Substitutions at the interface between a nanobody and a bacterial toxin

The surface considered here poses a mixed chemical problem. Two helices and a neighbouring strand bring greasy side chains together with several positively charged ones, while a few acidic and amide groups lie at the edges. A binder must therefore bury apolar surface without leaving charges unanswered. The target is the cytotoxic translational repressor of a bacterial toxin-antitoxin stability system, a toxin that its partner antitoxin normally holds in check. The binder is a nanobody, a single antibody domain that makes contact mainly through three loops, CDR1 to CDR3. Structures and outcomes alike were computed, and no experiment stands behind either.

Both chains are numbered sequentially, so the nanobody positions do not follow the usual antibody schemes.

Target sequence: MQSSRRVLFTQEFKRNIKNLAKKYRSIRADLTPYITQLENGELPGDQIPGIEQHVYKVRVPNQSAGKGKRGGFRMIYYLKLKEEIILLSMYSKTIKTDISIEEITQIIKNNS

Starting nanobody sequence: EVQLVESGGGLVQAGGSLRLSCVASGIDLDDNTMAWYRQPPGNERDWVATINLFTTRYADSVKGRFTVSRDNAKNTLYLQMNSLEPEDTATYYCWDWDTRIWGQGTLVTVSS

Computed backbone of the complex, before any changes:
């Protein structure tokens, strides 16, 4: 399995995208630059403190809602291995203020 | 039970085209990360292309000549191969990253 970077999707993340796409039709276009960055070996966003695993939060614009990075989406991902990224969660700041460390930890556990 | 079955291989002259198909059963492909690999005679499997929910990616050796796509209604992954070269001779396999299942392969032979 010889791609330069593997970006894998949890069932939780897939459900998040499916649900958000019902309201925010631009979501795939909004996310694609960030997925491309991950595939190219970049690590966008900021590491979440207080978690043993290397977990990052990315601020993504929500073009459908007219929101920039600050009020748009959040994408949560886990750097499991140098060449393996796991997308954990995706939410809109309009609907959800923040994701807890407890929620993140449970998603990682469900996908170990 | 998950199965992936490739077809569409054969003998083709250099410069020609083929379209490979990978039909899945037991899973829905529309959210899965799928890939094409190839194994030249006497060599290891090499990555060719990957498609996920957001992006498509290609090995440098096939960029601009091969196109990966899928048809969700037919639960089928495709590899359109144009401008074929003798170096493209290989058994081509589809791979599902979500289920970790290989297809059985389809042989492509490109003659000069």
């Amino acid at each position: 399995m010889q791609s330069s970077r593997r970006v894998l999707f949890t069932q939780e993340f897939k459900r998040n995208i499916k649900n958000l796409a019902k309201k925010y039709r631009s979501i795939r276009a909004d996310l694609t630059p960030y997925i491309t960055q991950l595939e190219n070996g970049e690590l966008p966003g900021d590491q979440i403190p207080g978690i043993e695993q290397h977990v990052y939060k990315v601020r993504v614009p929500n073009q459908s809602a007219g929101k920039g990075k600050r009020g748009g989406f959040r994408m949560i991902y886990y750097l499991k291995l140098k060449e393996e990224i796991i997308l954990l969660s995706m939410y809109s700041k309009t609907i959800k203020t923040d994701i807890s460390i407890e929620e993140i930890t449970q998603i990682i556990k469900n996908n170990s | 039970e998950v199965q992936l079955v490739e077809s569409g291989g054969g003998l083709v002259q250099a410069g020609g085209s083929l379209r490979l198909s990978c039909v899945a059963s037991g899973i829905d492909l529309d959210d899965n990360t799928m890939a094409w690999y190839r194994q030249p005679p006497g060599n290891e499997r090499d990555w060719v292309a990957t498609i996920n929910l957001f992006t498509t990616r290609y090995a440098d050796s096939v960029k601009g000549r091969f196109t990966v796509s899928r048809d969700n209604a037919k639960n089928t992954l495709y590899l359109q191969m144009n401008s074929l070269e003798p170096e493209d001779t290989a058994t081509y396999y589809c791979w599902d990253w979500d289920t970790r299942i290989w297809g059985q392969g389809t042989l492509v032979t490109v003659s000069s």

In the starting model, CDR2 supplied much of the contact. Phe54 lay among the target's Phe9, Phe13, Arg28, Leu31 and Ile35, while Asn52, Thr55 and Arg57 gathered around the target's Glu39. Asp31 and Asn32 of CDR1 and Asp98 of CDR3 met the target's Lys14, and Trp97 of CDR3 covered its Arg6 and Leu8. This design was the first current lead.

The first trial made the substitution Leu53 to Ile in CDR2. Leu53 had offered the target's Arg28 a hydrogen bond from its backbone. Swapped into the current lead, the change was predicted not to alter binding, and the lead stayed as it was. Ile53 kept the same backbone hydrogen bond, as might be expected when one branched apolar side chain replaces another of equal size.

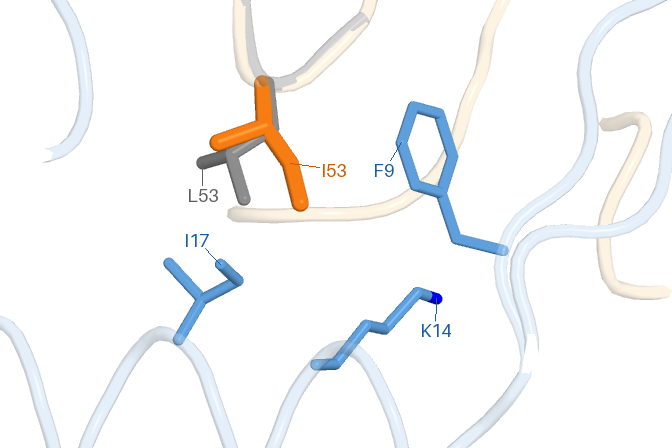
Close-up of Leu53 to Ile, with the old side chain in gray, the new one in orange and the target's Phe9, Lys14 and Ile17 in blue. Each close-up shows one of several predicted models, with close polar atoms joined by dashes; the description keeps to bonds found in a majority of the models.

The second trial changed Phe54 to Lys, at the CDR2 position surrounded by the target's Phe9, Phe13, Arg28, Leu31 and Ile35. The mutant was expected to bind the target far less avidly than the current lead, which was retained. The model gave no trustworthy placement for Lys54. A plausible reason is that a charged side chain suits neither the apolar surroundings nor the nearby positive Arg28.

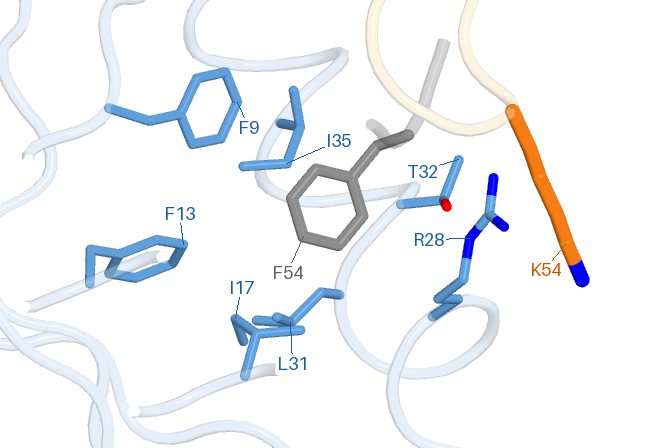
Close-up of Phe54 to Lys, laid onto the earlier design's pose, with the target's Phe9, Phe13, Ile17, Arg28, Leu31, Thr32 and Ile35.

The third trial combined Thr33 to Ala, Asn52 to Tyr, Phe54 to Lys and Arg100 to Asn. Thr33 in CDR1 had only grazed the target's Val7 and Phe9, and Arg100 in CDR3 its Leu8 and Glu84. Asn52 had lain against Phe9 and hydrogen-bonded to Glu39, and Phe54 had filled the greasy site already described. The complex with all four changes was predicted to be much looser than with the current lead, which was kept. None of the new residues could be placed reliably. Lys54 had fared as badly alone and may account for much of the loss, but the other three cannot be judged separately.

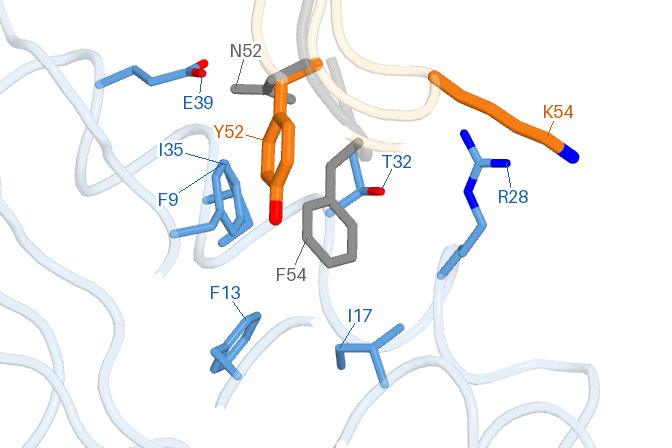
Close-up of Asn52 to Tyr and Phe54 to Lys, laid onto the earlier design's pose, with the target's Phe9, Phe13, Ile17, Arg28, Thr32, Ile35 and Glu39.

The fourth trial combined Phe54 to Ser, Thr55 to Val, Trp97 to Phe and Thr99 to Asp. Phe54 was again the residue among the target's apolar side chains. Thr55, also in CDR2, had touched Ile35 and Glu39 and hydrogen-bonded to the latter. In CDR3, Trp97 had covered Arg6 and Leu8, while Thr99 had no lasting contact. Together, these changes were predicted to impair binding severely, and the lead did not change. No dependable interface was modelled. Ser54 is small and polar, a poor substitute for an aromatic ring in greasy surroundings, although the trial does not isolate its effect.

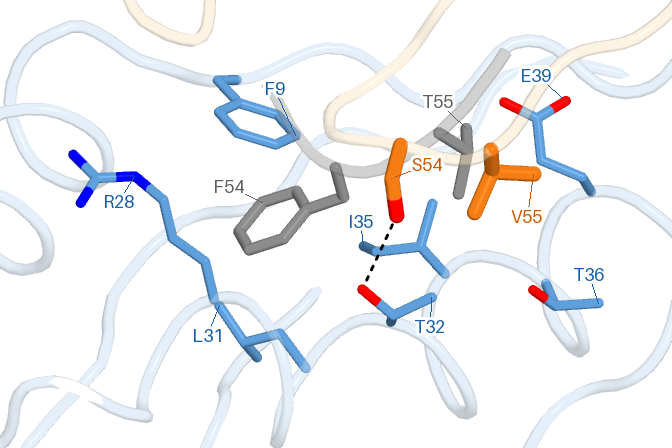
Close-up of Phe54 to Ser and Thr55 to Val, with the target's Phe9, Arg28, Leu31, Thr32, Ile35, Thr36 and Glu39.

The fifth trial combined Asp28 to Thr, Thr33 to Ala, Phe54 to Ser and Trp97 to Phe. Asp28 in CDR1 had made no steady contact and Thr33 only a marginal one with Val7 and Phe9. Phe54 and Trp97 held the positions described above. This mutant was expected to bind far less avidly than the current lead, which was carried on. Again the contacts could not be modelled with confidence. The trial shared Ser54 and Phe97 with the preceding one, so the loss may lie with either or both.

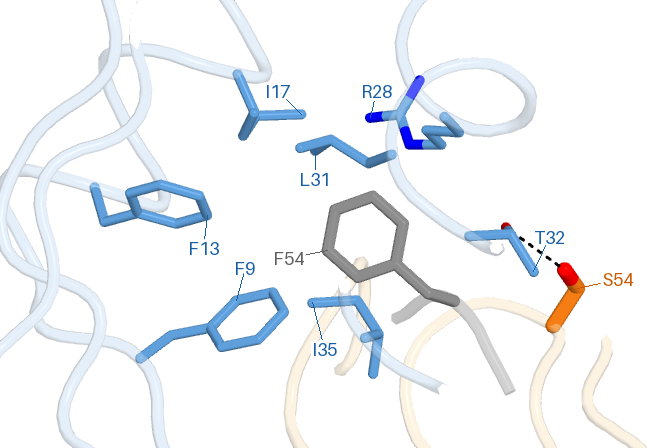
Close-up of Phe54 to Ser, with the target's Phe9, Phe13, Ile17, Arg28, Leu31, Thr32 and Ile35.

The sixth trial changed Arg57 to Tyr, near the end of CDR2, where Arg57 had lain against the target's Glu39. The complex bearing Tyr57 was predicted to be far looser than with the current lead, which stood. The new side chain had no reliable placement. Tyrosine lacks the positive charge that arginine sets beside an acidic residue, which is the likeliest explanation.

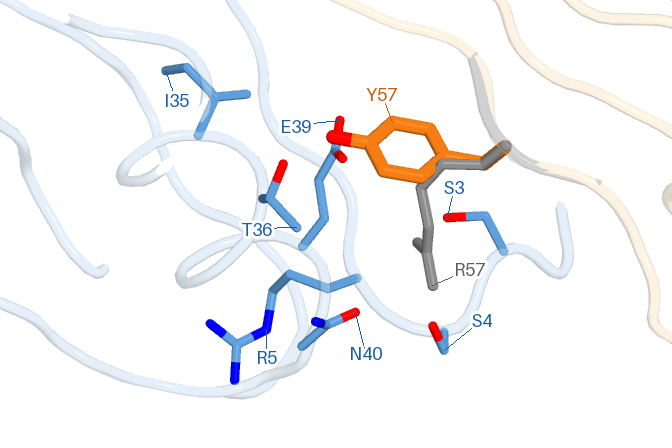
Close-up of Arg57 to Tyr, laid onto the earlier design's pose, with the target's Ser3, Ser4, Arg5, Ile35, Thr36, Glu39 and Asn40.

The seventh trial changed Asn52 to Asp in CDR2. Asn52 had touched the target's Phe9 and hydrogen-bonded to its Glu39. Swapped into the current lead, the change was predicted to impair binding greatly, and it was not adopted. No trustworthy contacts emerged for Asp52. The substitution puts a negative charge where the neutral amide had met a glutamate, so repulsion probably contributed.

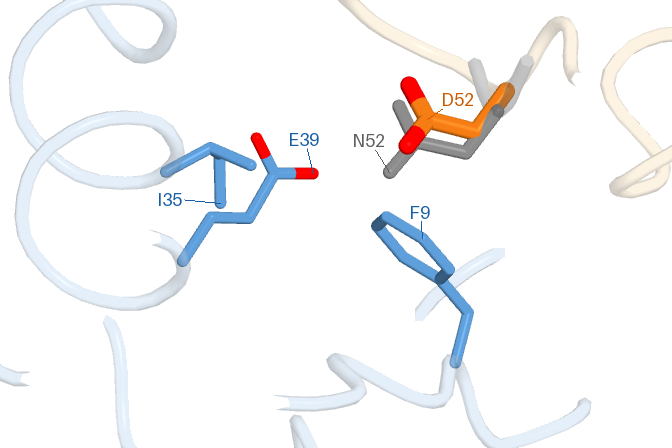
Close-up of Asn52 to Asp, with the target's Phe9, Ile35 and Glu39.

The eighth trial changed Trp95 to Glu in CDR3. Trp95 had made no steady contact with the target. The mutant was expected to bind the target far more avidly than the current lead, and it became the new lead. Glu95 formed a salt bridge with the target's Arg6. Arg100 now paired with Glu84, although it also lay near the like-charged Arg6. An acidic side chain answering an exposed arginine is the simplest reading of the gain.

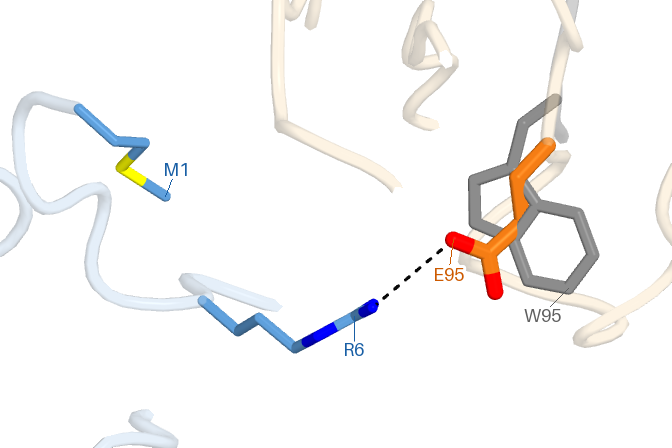
Close-up of Trp95 to Glu, with the target's Met1 and Arg6.

The ninth trial, built on the Glu95 design, combined Asp31 to Glu, Thr50 to Val, Phe54 to Pro and Asp98 to Pro. Asp31 and Asp98 had each formed a salt bridge with the target's Lys14. Thr50 in CDR2 had no steady contact, and Phe54 now touched Ile17 as well as its earlier neighbours. The complex was predicted to be much looser than with the current lead, which was kept. The new residues had no dependable placement. Pro98 cannot form the salt bridge that Asp98 made, but no single change can be blamed.

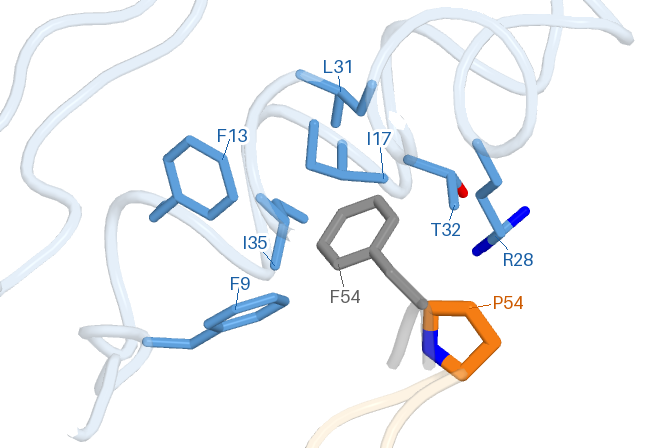
Close-up of Phe54 to Pro, with the target's Phe9, Phe13, Ile17, Arg28, Leu31, Thr32 and Ile35.

The tenth trial changed Asn52 to Phe, at the CDR2 position in contact with the target's Phe9 and hydrogen-bonded to Glu39. The substitution was predicted to impair binding greatly, and the lead was unchanged. Phe52 could not be placed with confidence. Its side chain is apolar and cannot replace the amide's hydrogen bond to Glu39, which may explain the loss.

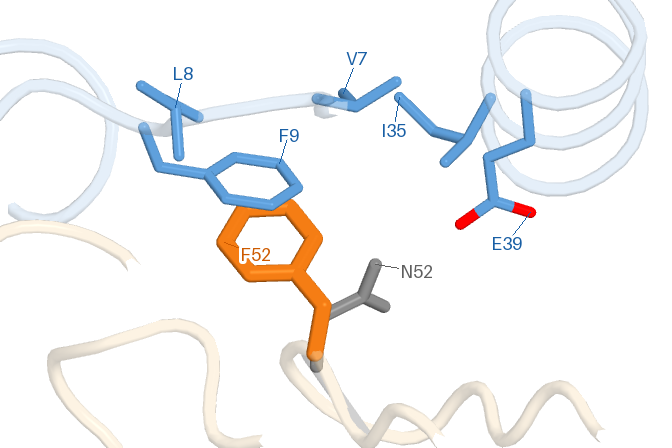
Close-up of Asn52 to Phe, laid onto the earlier design's pose, with the target's Val7, Leu8, Phe9, Ile35 and Glu39.

The eleventh trial changed Arg100 to Ser in CDR3. Arg100 had paired with the target's Glu84 while sitting close to the like-charged Arg6. The mutant was expected to bind about as well as the current lead, which remained in place. Ser100 made no steady contact. Losing an attraction and a repulsion together may have left little net effect.

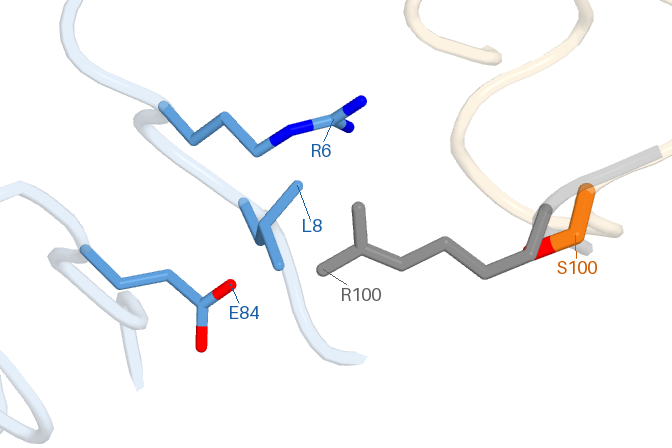
Close-up of Arg100 to Ser, with the target's Arg6, Leu8 and Glu84.

The twelfth trial changed Thr55 to Arg in CDR2, where Thr55 had touched and hydrogen-bonded to the target's Glu39. The complex was predicted to be much the same in strength as with the current lead, which was retained. Arg55 gained a salt bridge with Glu39 and contact with Thr36, and the binder's Leu53 settled against Phe9. Against this, Phe54 lost its contact with Phe13 and Arg57 its hydrogen bond to Asn40, so gains and losses may have offset one another.

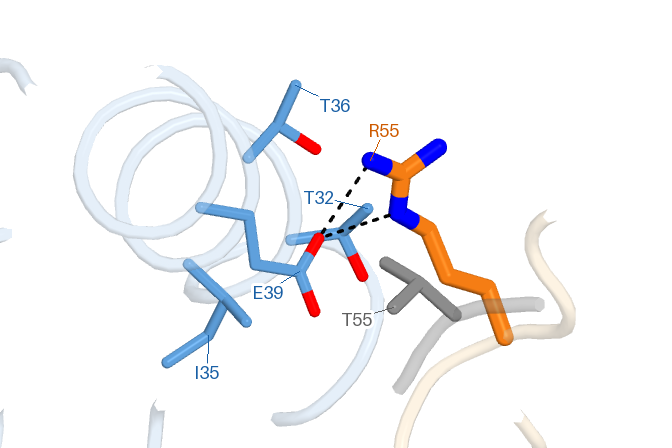
Close-up of Thr55 to Arg, with the target's Thr32, Ile35, Thr36 and Glu39.

The thirteenth trial changed Thr55 to Ile at the same position, with the same contacts to Glu39 at stake. Swapped into the current lead, it was predicted to impair binding, and it was set aside. Ile55 touched Thr36 and Glu39, and Leu53 again met Phe9, but the hydrogen bond to Glu39 was gone. An apolar side chain offers that acidic group no polar partner, a likely cause of the decline.

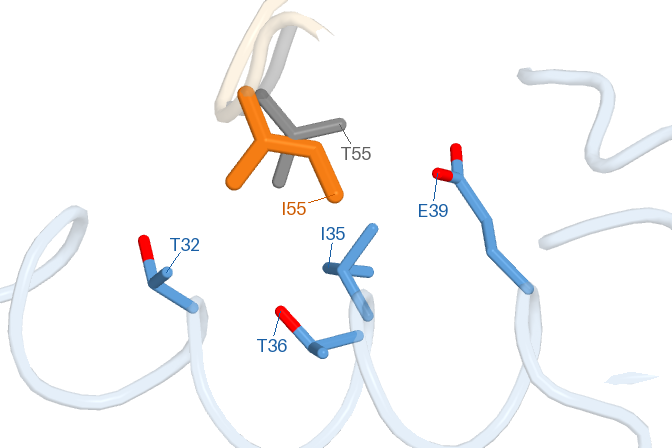
Close-up of Thr55 to Ile, with the target's Thr32, Ile35, Thr36 and Glu39.

The fourteenth trial changed Leu53 to Gly in CDR2. Leu53 had lightly touched the target's Phe9, Lys14 and Arg28. The mutant was expected to bind less avidly than the current lead, which stayed. Gly53 kept only a faint contact with Arg28. Asp31 shifted from packing against Lys14 to a salt bridge with Arg28, Phe54 lost Phe13, and Glu95 lost its salt bridge with Arg6. Glycine has no side chain to cover apolar surface, which may have contributed.

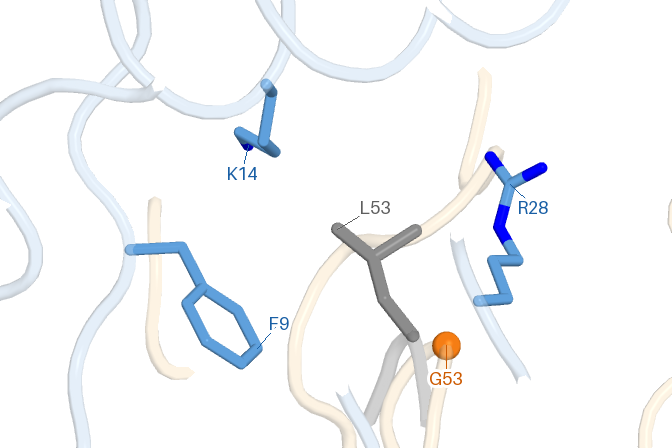
Close-up of Leu53 to Gly, with the target's Phe9, Lys14 and Arg28.

The fifteenth trial changed Thr55 to His, once more at the CDR2 position beside the target's Glu39. The complex was predicted to be tighter than with the current lead, and the His55 design took its place. His55 kept both the contact and the hydrogen bond to Glu39, and Leu53 touched Phe9. That last contact had also appeared with Arg55 and Ile55, neither of which brought a gain, so the contacts do not really explain the improvement.

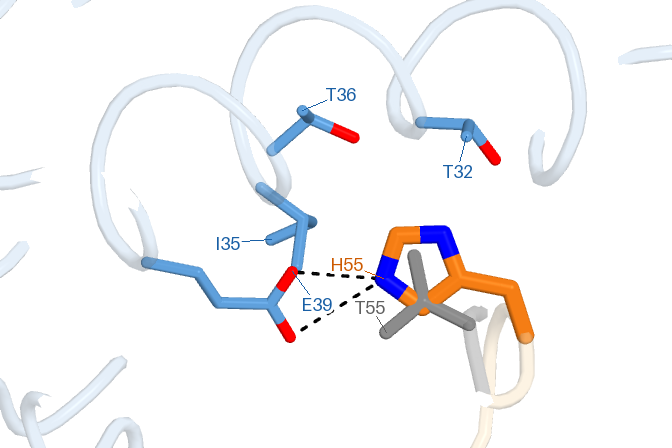
Close-up of Thr55 to His, with the target's Thr32, Ile35, Thr36 and Glu39.

The sixteenth trial, built on His55, combined Leu53 to Ile, Phe54 to Val, Arg57 to Lys and Ala59 to Leu, all in CDR2. Leu53 had touched Phe9 and bonded through its backbone to Arg28. Phe54 had met Phe9, Arg28, Leu31 and Ile35. Arg57 had formed a salt bridge with Glu39 and a hydrogen bond to Asn40, while Ala59 had no steady contact. Together, the changes were predicted to boost binding, and this design became the lead. Ile53 now reached Phe9, Lys14, Ile17 and Lys18, and Val54 lay against Phe9, Leu31, Thr32 and Ile35. Lys57 kept its contact with Glu39 and its hydrogen bond to Asn40, though not the salt bridge. Leu59 covered Gln2, Asp60 bonded to Gln2 through its backbone, His55 touched Thr32, and Asp31 paired with Lys18. Broader apolar contact is a reasonable explanation, but the credit cannot be divided among the four.

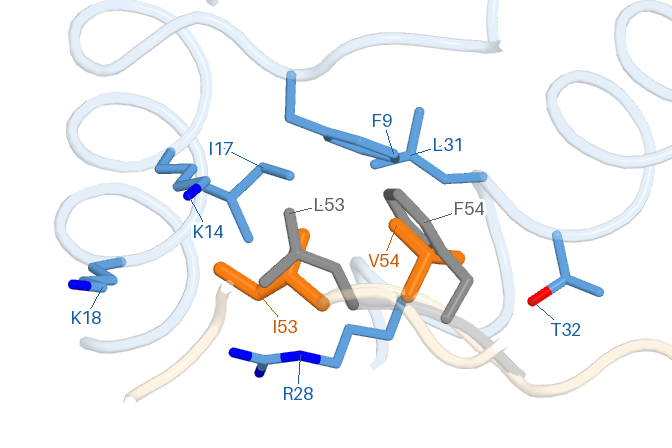
Close-up of Phe54 to Val and Leu53 to Ile, with the target's Phe9, Lys14, Ile17, Lys18, Arg28, Leu31 and Thr32.

The seventeenth trial combined Ile53 to Asn, Lys57 to Met, Tyr58 to Ile and Asp98 to Glu. Ile53 and Lys57 had the contacts just described, Tyr58 had only brushed Gln2, and Asp98 had formed a salt bridge with Lys14. The mutant was expected to bind far less avidly than the current lead, which was kept. No reliable interface was modelled. Asn53 is polar where apolar contact had been made, and Met57 carries no charge to set beside Glu39; either may have mattered, but the trial cannot separate them.

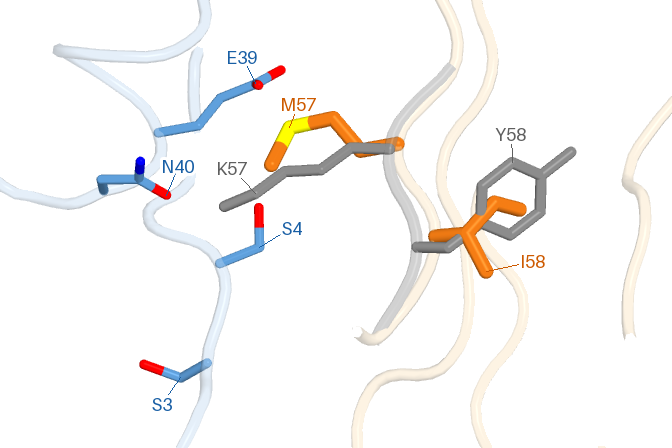
Close-up of Lys57 to Met and Tyr58 to Ile, laid onto the earlier design's pose, with the target's Ser3, Ser4, Glu39 and Asn40.

With the series complete, the best design was the one from the sixteenth trial, carrying Glu95, His55, Ile53, Val54, Lys57 and Leu59. It was predicted to bind far better than the starting nanobody, with a confidently modelled interface.

Sequence of the best design: EVQLVESGGGLVQAGGSLRLSCVASGIDLDDNTMAWYRQPPGNERDWVATINIVHTKYLDSVKGRFTVSRDNAKNTLYLQMNSLEPEDTATYYCEDWDTRIWGQGTLVTVSS

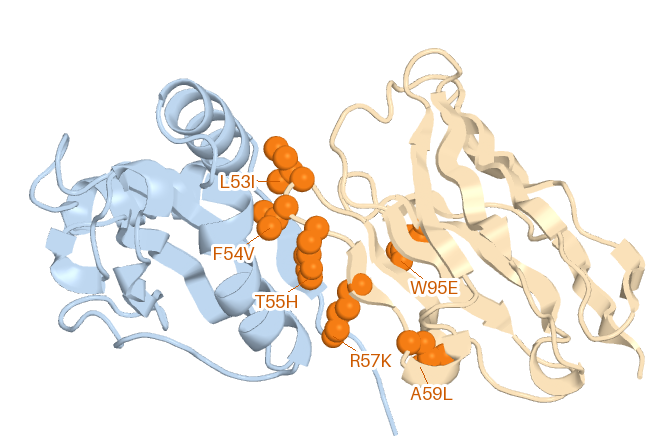
The whole final complex, with the target in pale blue, the binder in pale orange and the side chains that differ from the start as orange spheres.

Taken together, the predictions favor a binder whose CDR2 presents apolar side chains at positions 53 and 54 to the target's Phe9, Leu31 and Ile35. Leucine or isoleucine served at 53, whereas glycine weakened the design. At 54, phenylalanine and, within a successful combination, valine were accepted; lysine alone was severely damaging, and serine and proline appeared only in failed groups. Around Glu39, the predictions favor keeping Asn52, since aspartate and phenylalanine each failed alone. They also favor a positive residue at 57, where tyrosine failed, and histidine at 55, ahead of threonine and arginine, with isoleucine worse. On the basic side of the site, Glu95 facing Arg6 accompanied a large gain, and Asp31 and Asp98 are best left facing Lys14, although their replacements were tested only in groups. Arg100 seems dispensable, at least in favor of serine. Trp97 is prudently retained, its own contribution being unresolved, and Leu59 over Gln2 is promising but unproven by itself. What the predictions advise against is a charge in the greasy site, a negative charge at 52 beside Glu39, and the loss of polar or positive partners around that glutamate.